The target is 3-hydroxymyristoyl/3-hydroxydecanoyl-(acyl carrier protein) dehydratase from Ruminobacter.

Target sequence: MNLPDFGKSEVSENSLRIQARFPEKLDWFNGHFEYRKIFPGVGQLYVISRLAEKFFGINLNTDGVSFDTVKYNHMIFPETEAVISISVGNGSLSFVIADASDESMIYSQGKISFGK

Starting antibody Fv, with heavy and light chains each numbered sequentially: VH: EVQLLESGGGLVQPGGSLRLSCAASGFTIEDYDMSWVRQAPGKGLEWVSSIDSDIGFNYYADSVKGRFTISRDNSKNTLYLQMNSLRAEDTAVYYCARILDRFVTSEEDQDVWGQGTTVTVSS VL: QAVLTQPASLSASPGASASLTCTLRSGFNVGIRTIYWYQQKPGSPPQYLLRYSSDSNKQQGSGVPSRFSGSKDASANAGILLISGLQSEDEADYYCMIRHVLADVFGGGTKLTVL

All structures and binding outcomes here are computational predictions, and none has been measured.

## Light Leu102Asp

Gain, loss or no change from light Leu102Asp?

Prediction: Loss. In the starting design, this CDR-L3 leucine rests against target Phe55. With aspartate, no reliable binding arrangement emerges, probably because a charged group is costly to bury beside an aromatic ring.

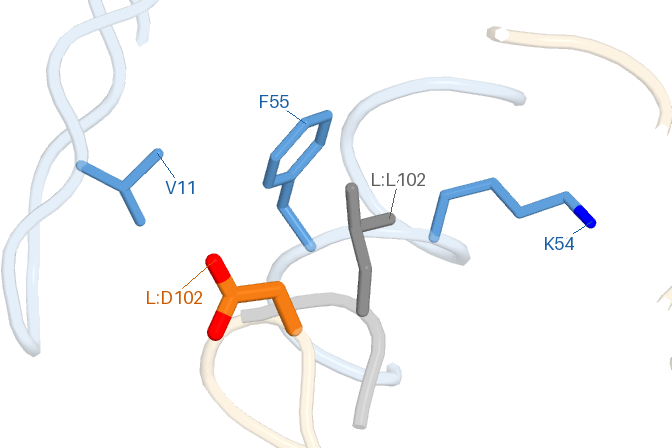
Light Leu102Asp, with the old side chain gray, the new one orange, and target Val11, Lys54 and Phe55 blue. Here and below, any dashes link polar atoms that lie close in one sampled model; the description keeps to bonds found in a majority of the models.

## Light Ser26Thr

Is light Ser26Thr affinity-enhancing, affinity-reducing or affinity-neutral?

Prediction: Affinity-neutral. Neither residue makes a lasting target contact from this CDR-L1 position, so the added methyl group seems to have nothing to engage. Serine stays.

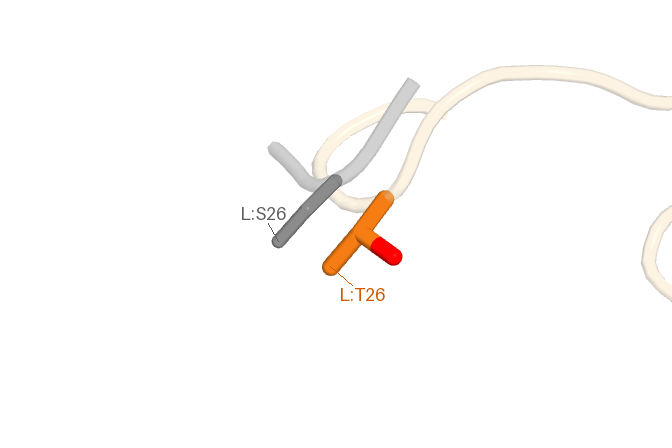
Light Ser26Thr, with no target residue near enough to show.

## Light Arg99Gln

What is the net effect of light Arg99Gln on binding?

Prediction: No net effect. Glutamine removes a positive CDR-L3 charge near target Lys54 and forms a backbone hydrogen bond with target Gly57. However, heavy Asp52 no longer lies snugly against target Lys54, which may cancel the benefit. Arginine stays.

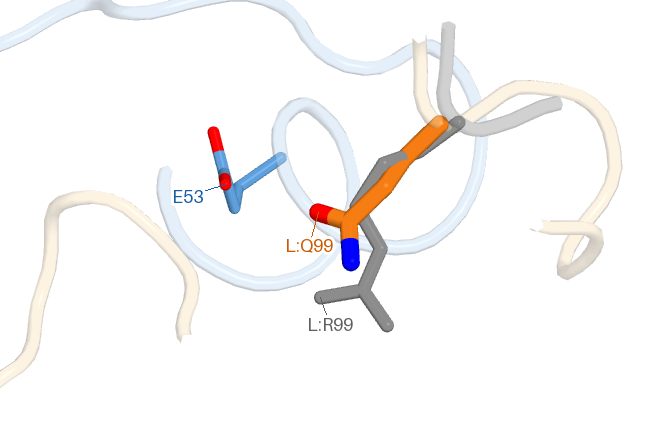
Light Arg99Gln beside target Glu53.

## Heavy Asp101Lys

How does the heavy Asp101Lys mutant compare in affinity with the best design so far?

Prediction: It matches closely and is not kept. The CDR-H3 aspartate forms salt bridges with target Arg50 and Lys54 but sits against the like-charged Glu53. Lysine only grazes Arg50 and Glu53, and heavy Arg102 loses its salt bridge to target Glu53 and hydrogen bond to target Asn59. Relief of repulsion may offset these losses.

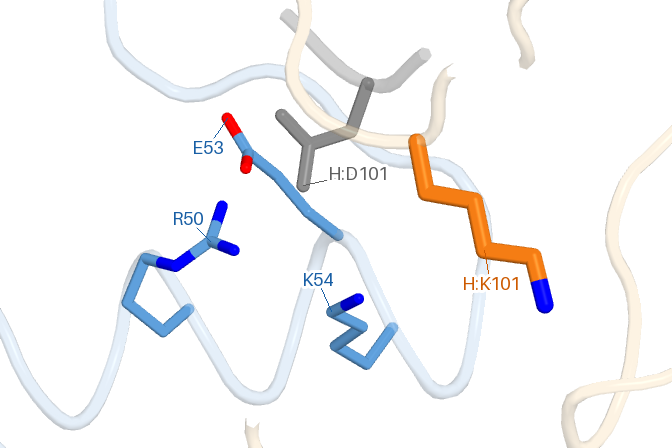
Heavy Asp101Lys with target Arg50, Glu53 and Lys54.

## Heavy Asp101Trp

Gain, loss or no change from heavy Asp101Trp?

Prediction: No change, so aspartate stays. Tryptophan gives up the salt bridges and merely brushes target Glu53, while light Asn57 loses its hydrogen bond to target Asn59. Together with the lysine mutant, this suggests that aspartate gains little overall from a patch of mixed charge.

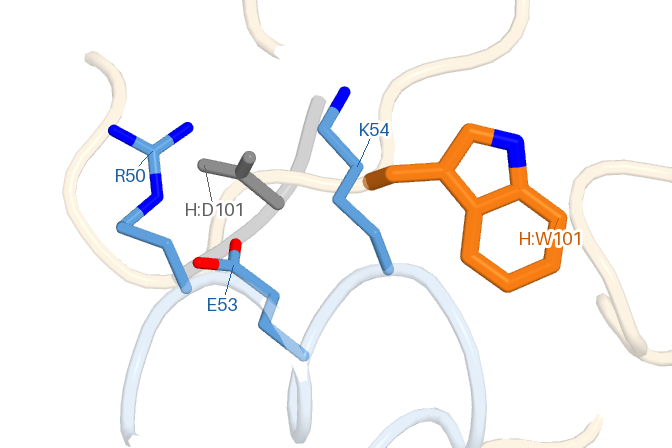
Heavy Asp101Trp with target Arg50, Glu53 and Lys54.

## Heavy Asp54Tyr

Does heavy Asp54Tyr enhance affinity, reduce it or leave it alone?

Prediction: Affinity is about the same. The CDR-H2 aspartate touches target Leu3 and pairs with target Arg50 and Lys54. Tyrosine lies against these residues and target Phe6, apparently trading salt bridges for surface contact of similar worth. Aspartate is retained.

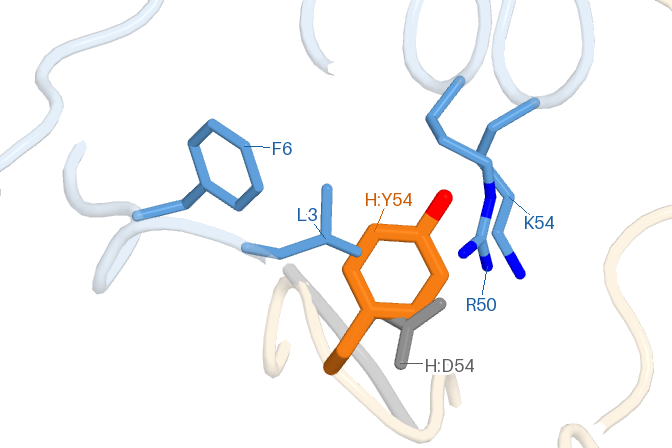
Heavy Asp54Tyr near target Leu3, Phe6, Arg50 and Lys54, with the old binder overlaid on the new pose.

## Light Leu102Tyr

What happens to binding overall with light Leu102Tyr?

Prediction: A net loss. Leucine contacts target Phe55, whereas the tyrosine mutant cannot be placed on the target with confidence. Aromatic rings often pair well, but this site may lack room for a larger side chain with a polar tip.

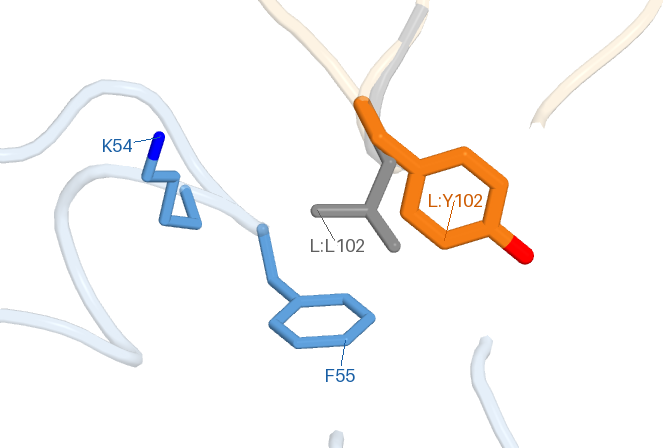
Light Leu102Tyr beside target Lys54 and Phe55.

## Heavy Ser53Trp

How does the affinity of heavy Ser53Trp compare with that of the best design so far?

Prediction: It falls short. This CDR-H2 serine has no persistent target contact, yet tryptophan leaves the complex without a dependable structure. Its bulk may disturb heavy Asp52 and Asp54, which both engage target Lys54.

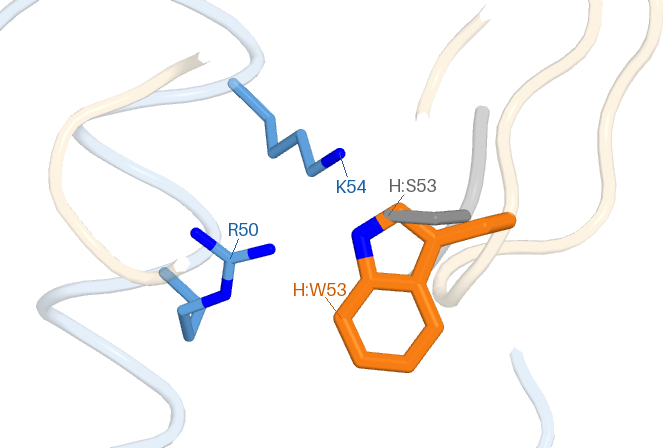
Heavy Ser53Trp near target Arg50 and Lys54.

## Light Leu102Ala

Gain, loss or no change from light Leu102Ala?

Prediction: A large gain, making this the best design so far. Alanine keeps the contact with target Phe55 while the heavy chain's contacts shift. Heavy Tyr59 now meets target Lys54 and Phe55, and heavy Asp33 adds a salt bridge to target Arg50, although heavy Asp52 and Asp54 lose theirs to Lys54.

Given the aspartate and tyrosine results, a small nonpolar residue at light 102 probably lets the antibody settle better against this target helix.

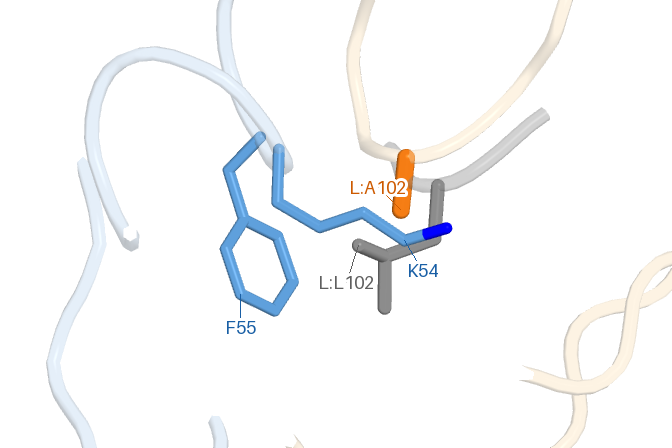
Light Leu102Ala beside target Lys54 and Phe55.

## Light His100Asp

Is light His100Asp affinity-enhancing, affinity-reducing or affinity-neutral?

Prediction: Strongly affinity-reducing. The CDR-L3 histidine leans on target Glu13, and the aspartate mutant finds no convincing fit. Repulsion between neighbouring carboxylates is a likely cause.

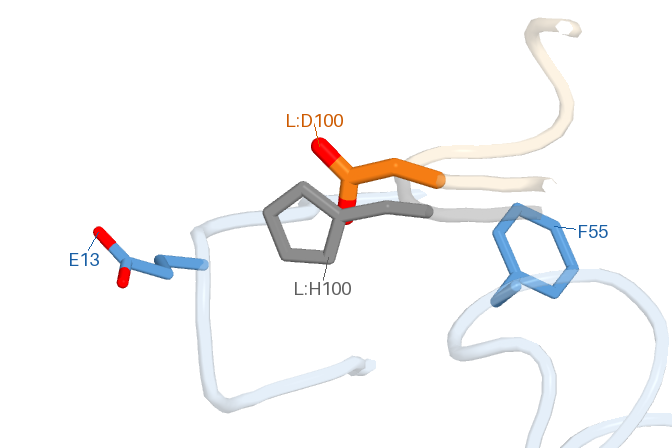
Light His100Asp with target Glu13 and Phe55.

## Heavy Asp33Glu

What is the net effect of heavy Asp33Glu on binding?

Prediction: A net loss. The CDR-H1 aspartate bridges to both target Arg50 and Lys54, but glutamate holds only Lys54. Light Arg99 also loses a backbone hydrogen bond to target Gly57. Since the charge is unchanged, the extra length probably spoils the geometry.

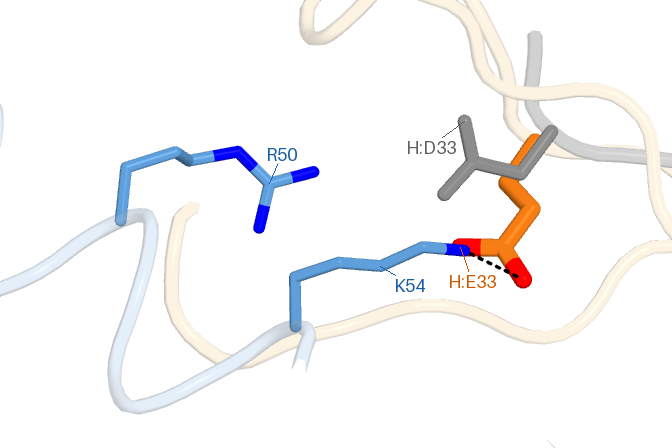
Heavy Asp33Glu with target Arg50 and Lys54.

## Heavy Tyr59Phe

How does heavy Tyr59Phe fare in affinity against the best design so far?

Prediction: It falls short. The CDR-H2 tyrosine rests on target Lys54 and Phe55, while phenylalanine keeps no stable contact. Heavy Asp52 and Asp54 regain their salt bridges to target Lys54, and heavy Asp33 lets go of target Arg50, much as in the starting design. The hydroxyl may help hold the newer arrangement.

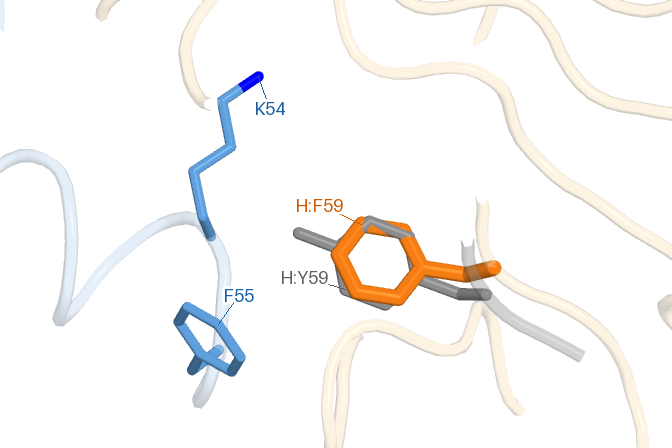
Heavy Tyr59Phe beside target Lys54 and Phe55.

## Heavy Ile55Gln

Gain, loss or no change from heavy Ile55Gln?

Prediction: Loss. The CDR-H2 isoleucine nestles against target Phe6 and Lys54, whereas glutamine hydrogen-bonds to the backbone of target Pro4. Heavy Asp33 also loses its bridge to target Arg50, and heavy Tyr59 its contact with target Lys54. The new bond seems a poor exchange for the nonpolar fit.

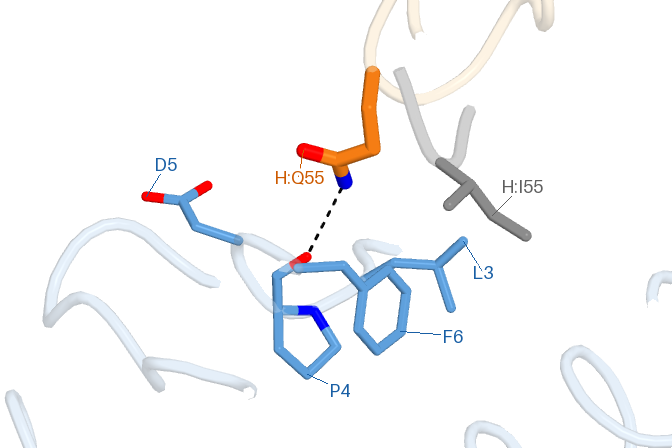
Heavy Ile55Gln near target Leu3, Pro4, Asp5 and Phe6, with the old binder overlaid on the new pose.

## Light Ser53Glu

Does light Ser53Glu enhance affinity, reduce it or leave it alone?

Prediction: It reduces affinity sharply. The CDR-L2 serine sits close to target Asn59 and hydrogen-bonds to it. Glutamate yields no trustworthy bound structure, perhaps because a long, charged side chain cannot fit that close polar contact.

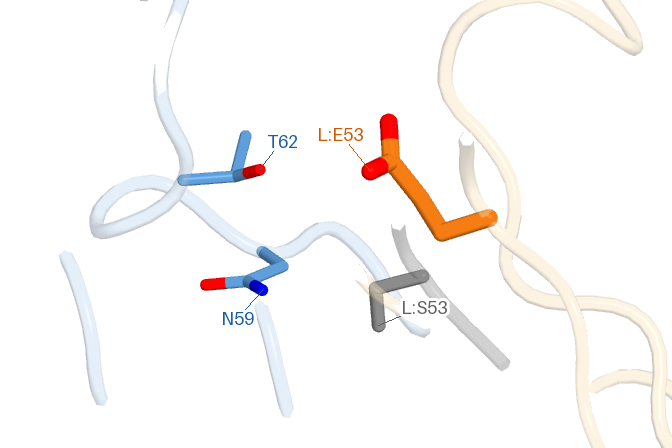
Light Ser53Glu with target Asn59 and Thr62.

## Heavy Phe103Ile

What happens to binding overall with heavy Phe103Ile?

Prediction: A net loss. The CDR-H3 phenylalanine spreads across target Tyr46, Ser49, Arg50 and Glu53, while isoleucine only skims target Asn59. Heavy Asp33 and Tyr59 lose contacts too. A broad ring appears to cover this helix face better than a branched chain.

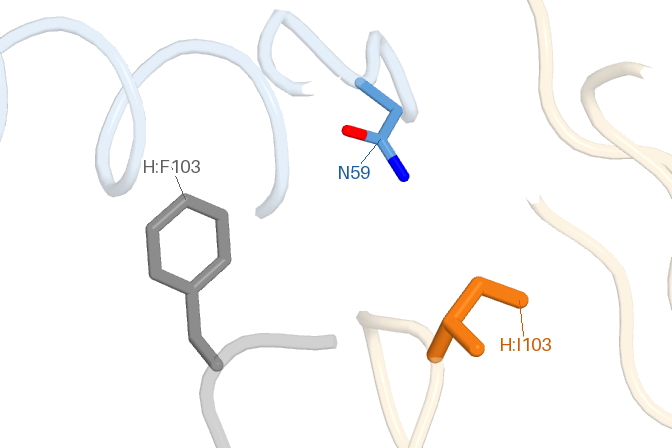
Heavy Phe103Ile near target Asn59, with the old binder overlaid on the new pose.

## Light Phe28Leu

How does the light Phe28Leu mutant compare in affinity with the best design so far?

Prediction: It outperforms that design and is carried forward. The CDR-L1 phenylalanine hardly reaches target Glu13, whereas leucine settles against it. The smaller, more flexible residue may fit better along the glutamate's nonpolar stem.

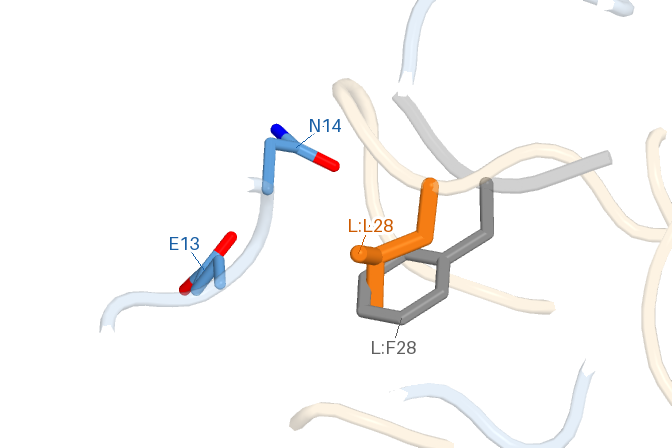
Light Phe28Leu with target Glu13 and Asn14.

## Light Ile32Gly

Gain, loss or no change from light Ile32Gly?

Prediction: Gain, and the substitution is kept. The CDR-L1 isoleucine contacts target Ile58 and Phe114. Glycine gives up that packing but forms a main-chain hydrogen bond with target Asn59. Removing the side chain may let the backbones approach each other.

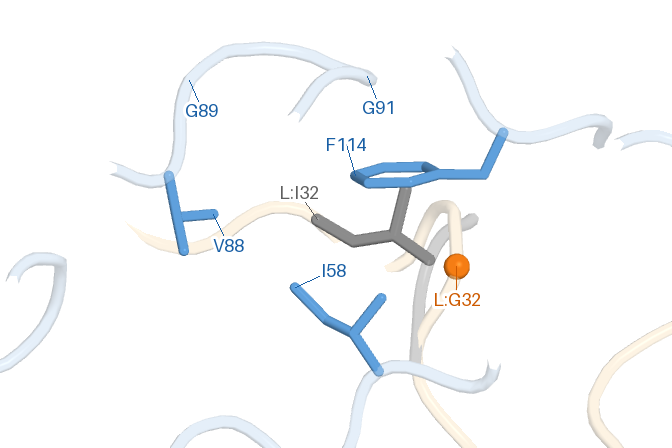
Light Ile32Gly near target Ile58, Val88 and Phe114.

## What the predictions favor

The best design overall carries light Phe28Leu + Ile32Gly + Leu102Ala and is predicted to bind far better than the start.

Final sequence: VH: EVQLLESGGGLVQPGGSLRLSCAASGFTIEDYDMSWVRQAPGKGLEWVSSIDSDIGFNYYADSVKGRFTISRDNSKNTLYLQMNSLRAEDTAVYYCARILDRFVTSEEDQDVWGQGTTVTVSS VL: QAVLTQPASLSASPGASASLTCTLRSGLNVGGRTIYWYQQKPGSPPQYLLRYSSDSNKQQGSGVPSRFSGSKDASANAGILLISGLQSEDEADYYCMIRHVAADVFGGGTKLTVL

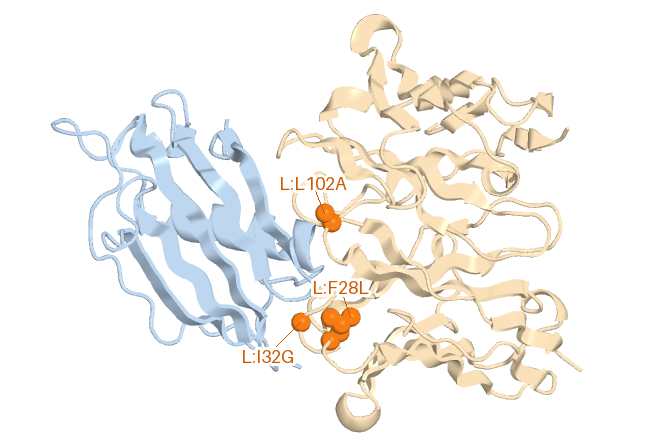
The final complex, with the target pale blue, the binder pale orange and side chains that differ from the start as orange spheres.

Along the target helix from Tyr46 to Phe55, the predictions favor phenylalanine at heavy 103, tyrosine with its hydroxyl at heavy 59, and a short acid at heavy 33 that reaches both target Arg50 and Lys54. Nearby, heavy 55 does better as a hydrophobic residue against target Phe6, and light 102 as a small nonpolar one against target Phe55.

At the target's loops, they favor light Leu28 and His100 beside target Glu13, and the compact light Gly32 and Ser53 for hydrogen bonds to target Asn59. Heavy 54 and 101 and light 26 and 99 tolerate the substitutions tried, even where salt bridges disappear.

The predictions argue against acids at light 53, 100 and 102, and against bulky rings at light 102 and heavy 53. They favor keeping the heavy chain's fit to the helix while trimming the light chain's side chains at 28, 32 and 102.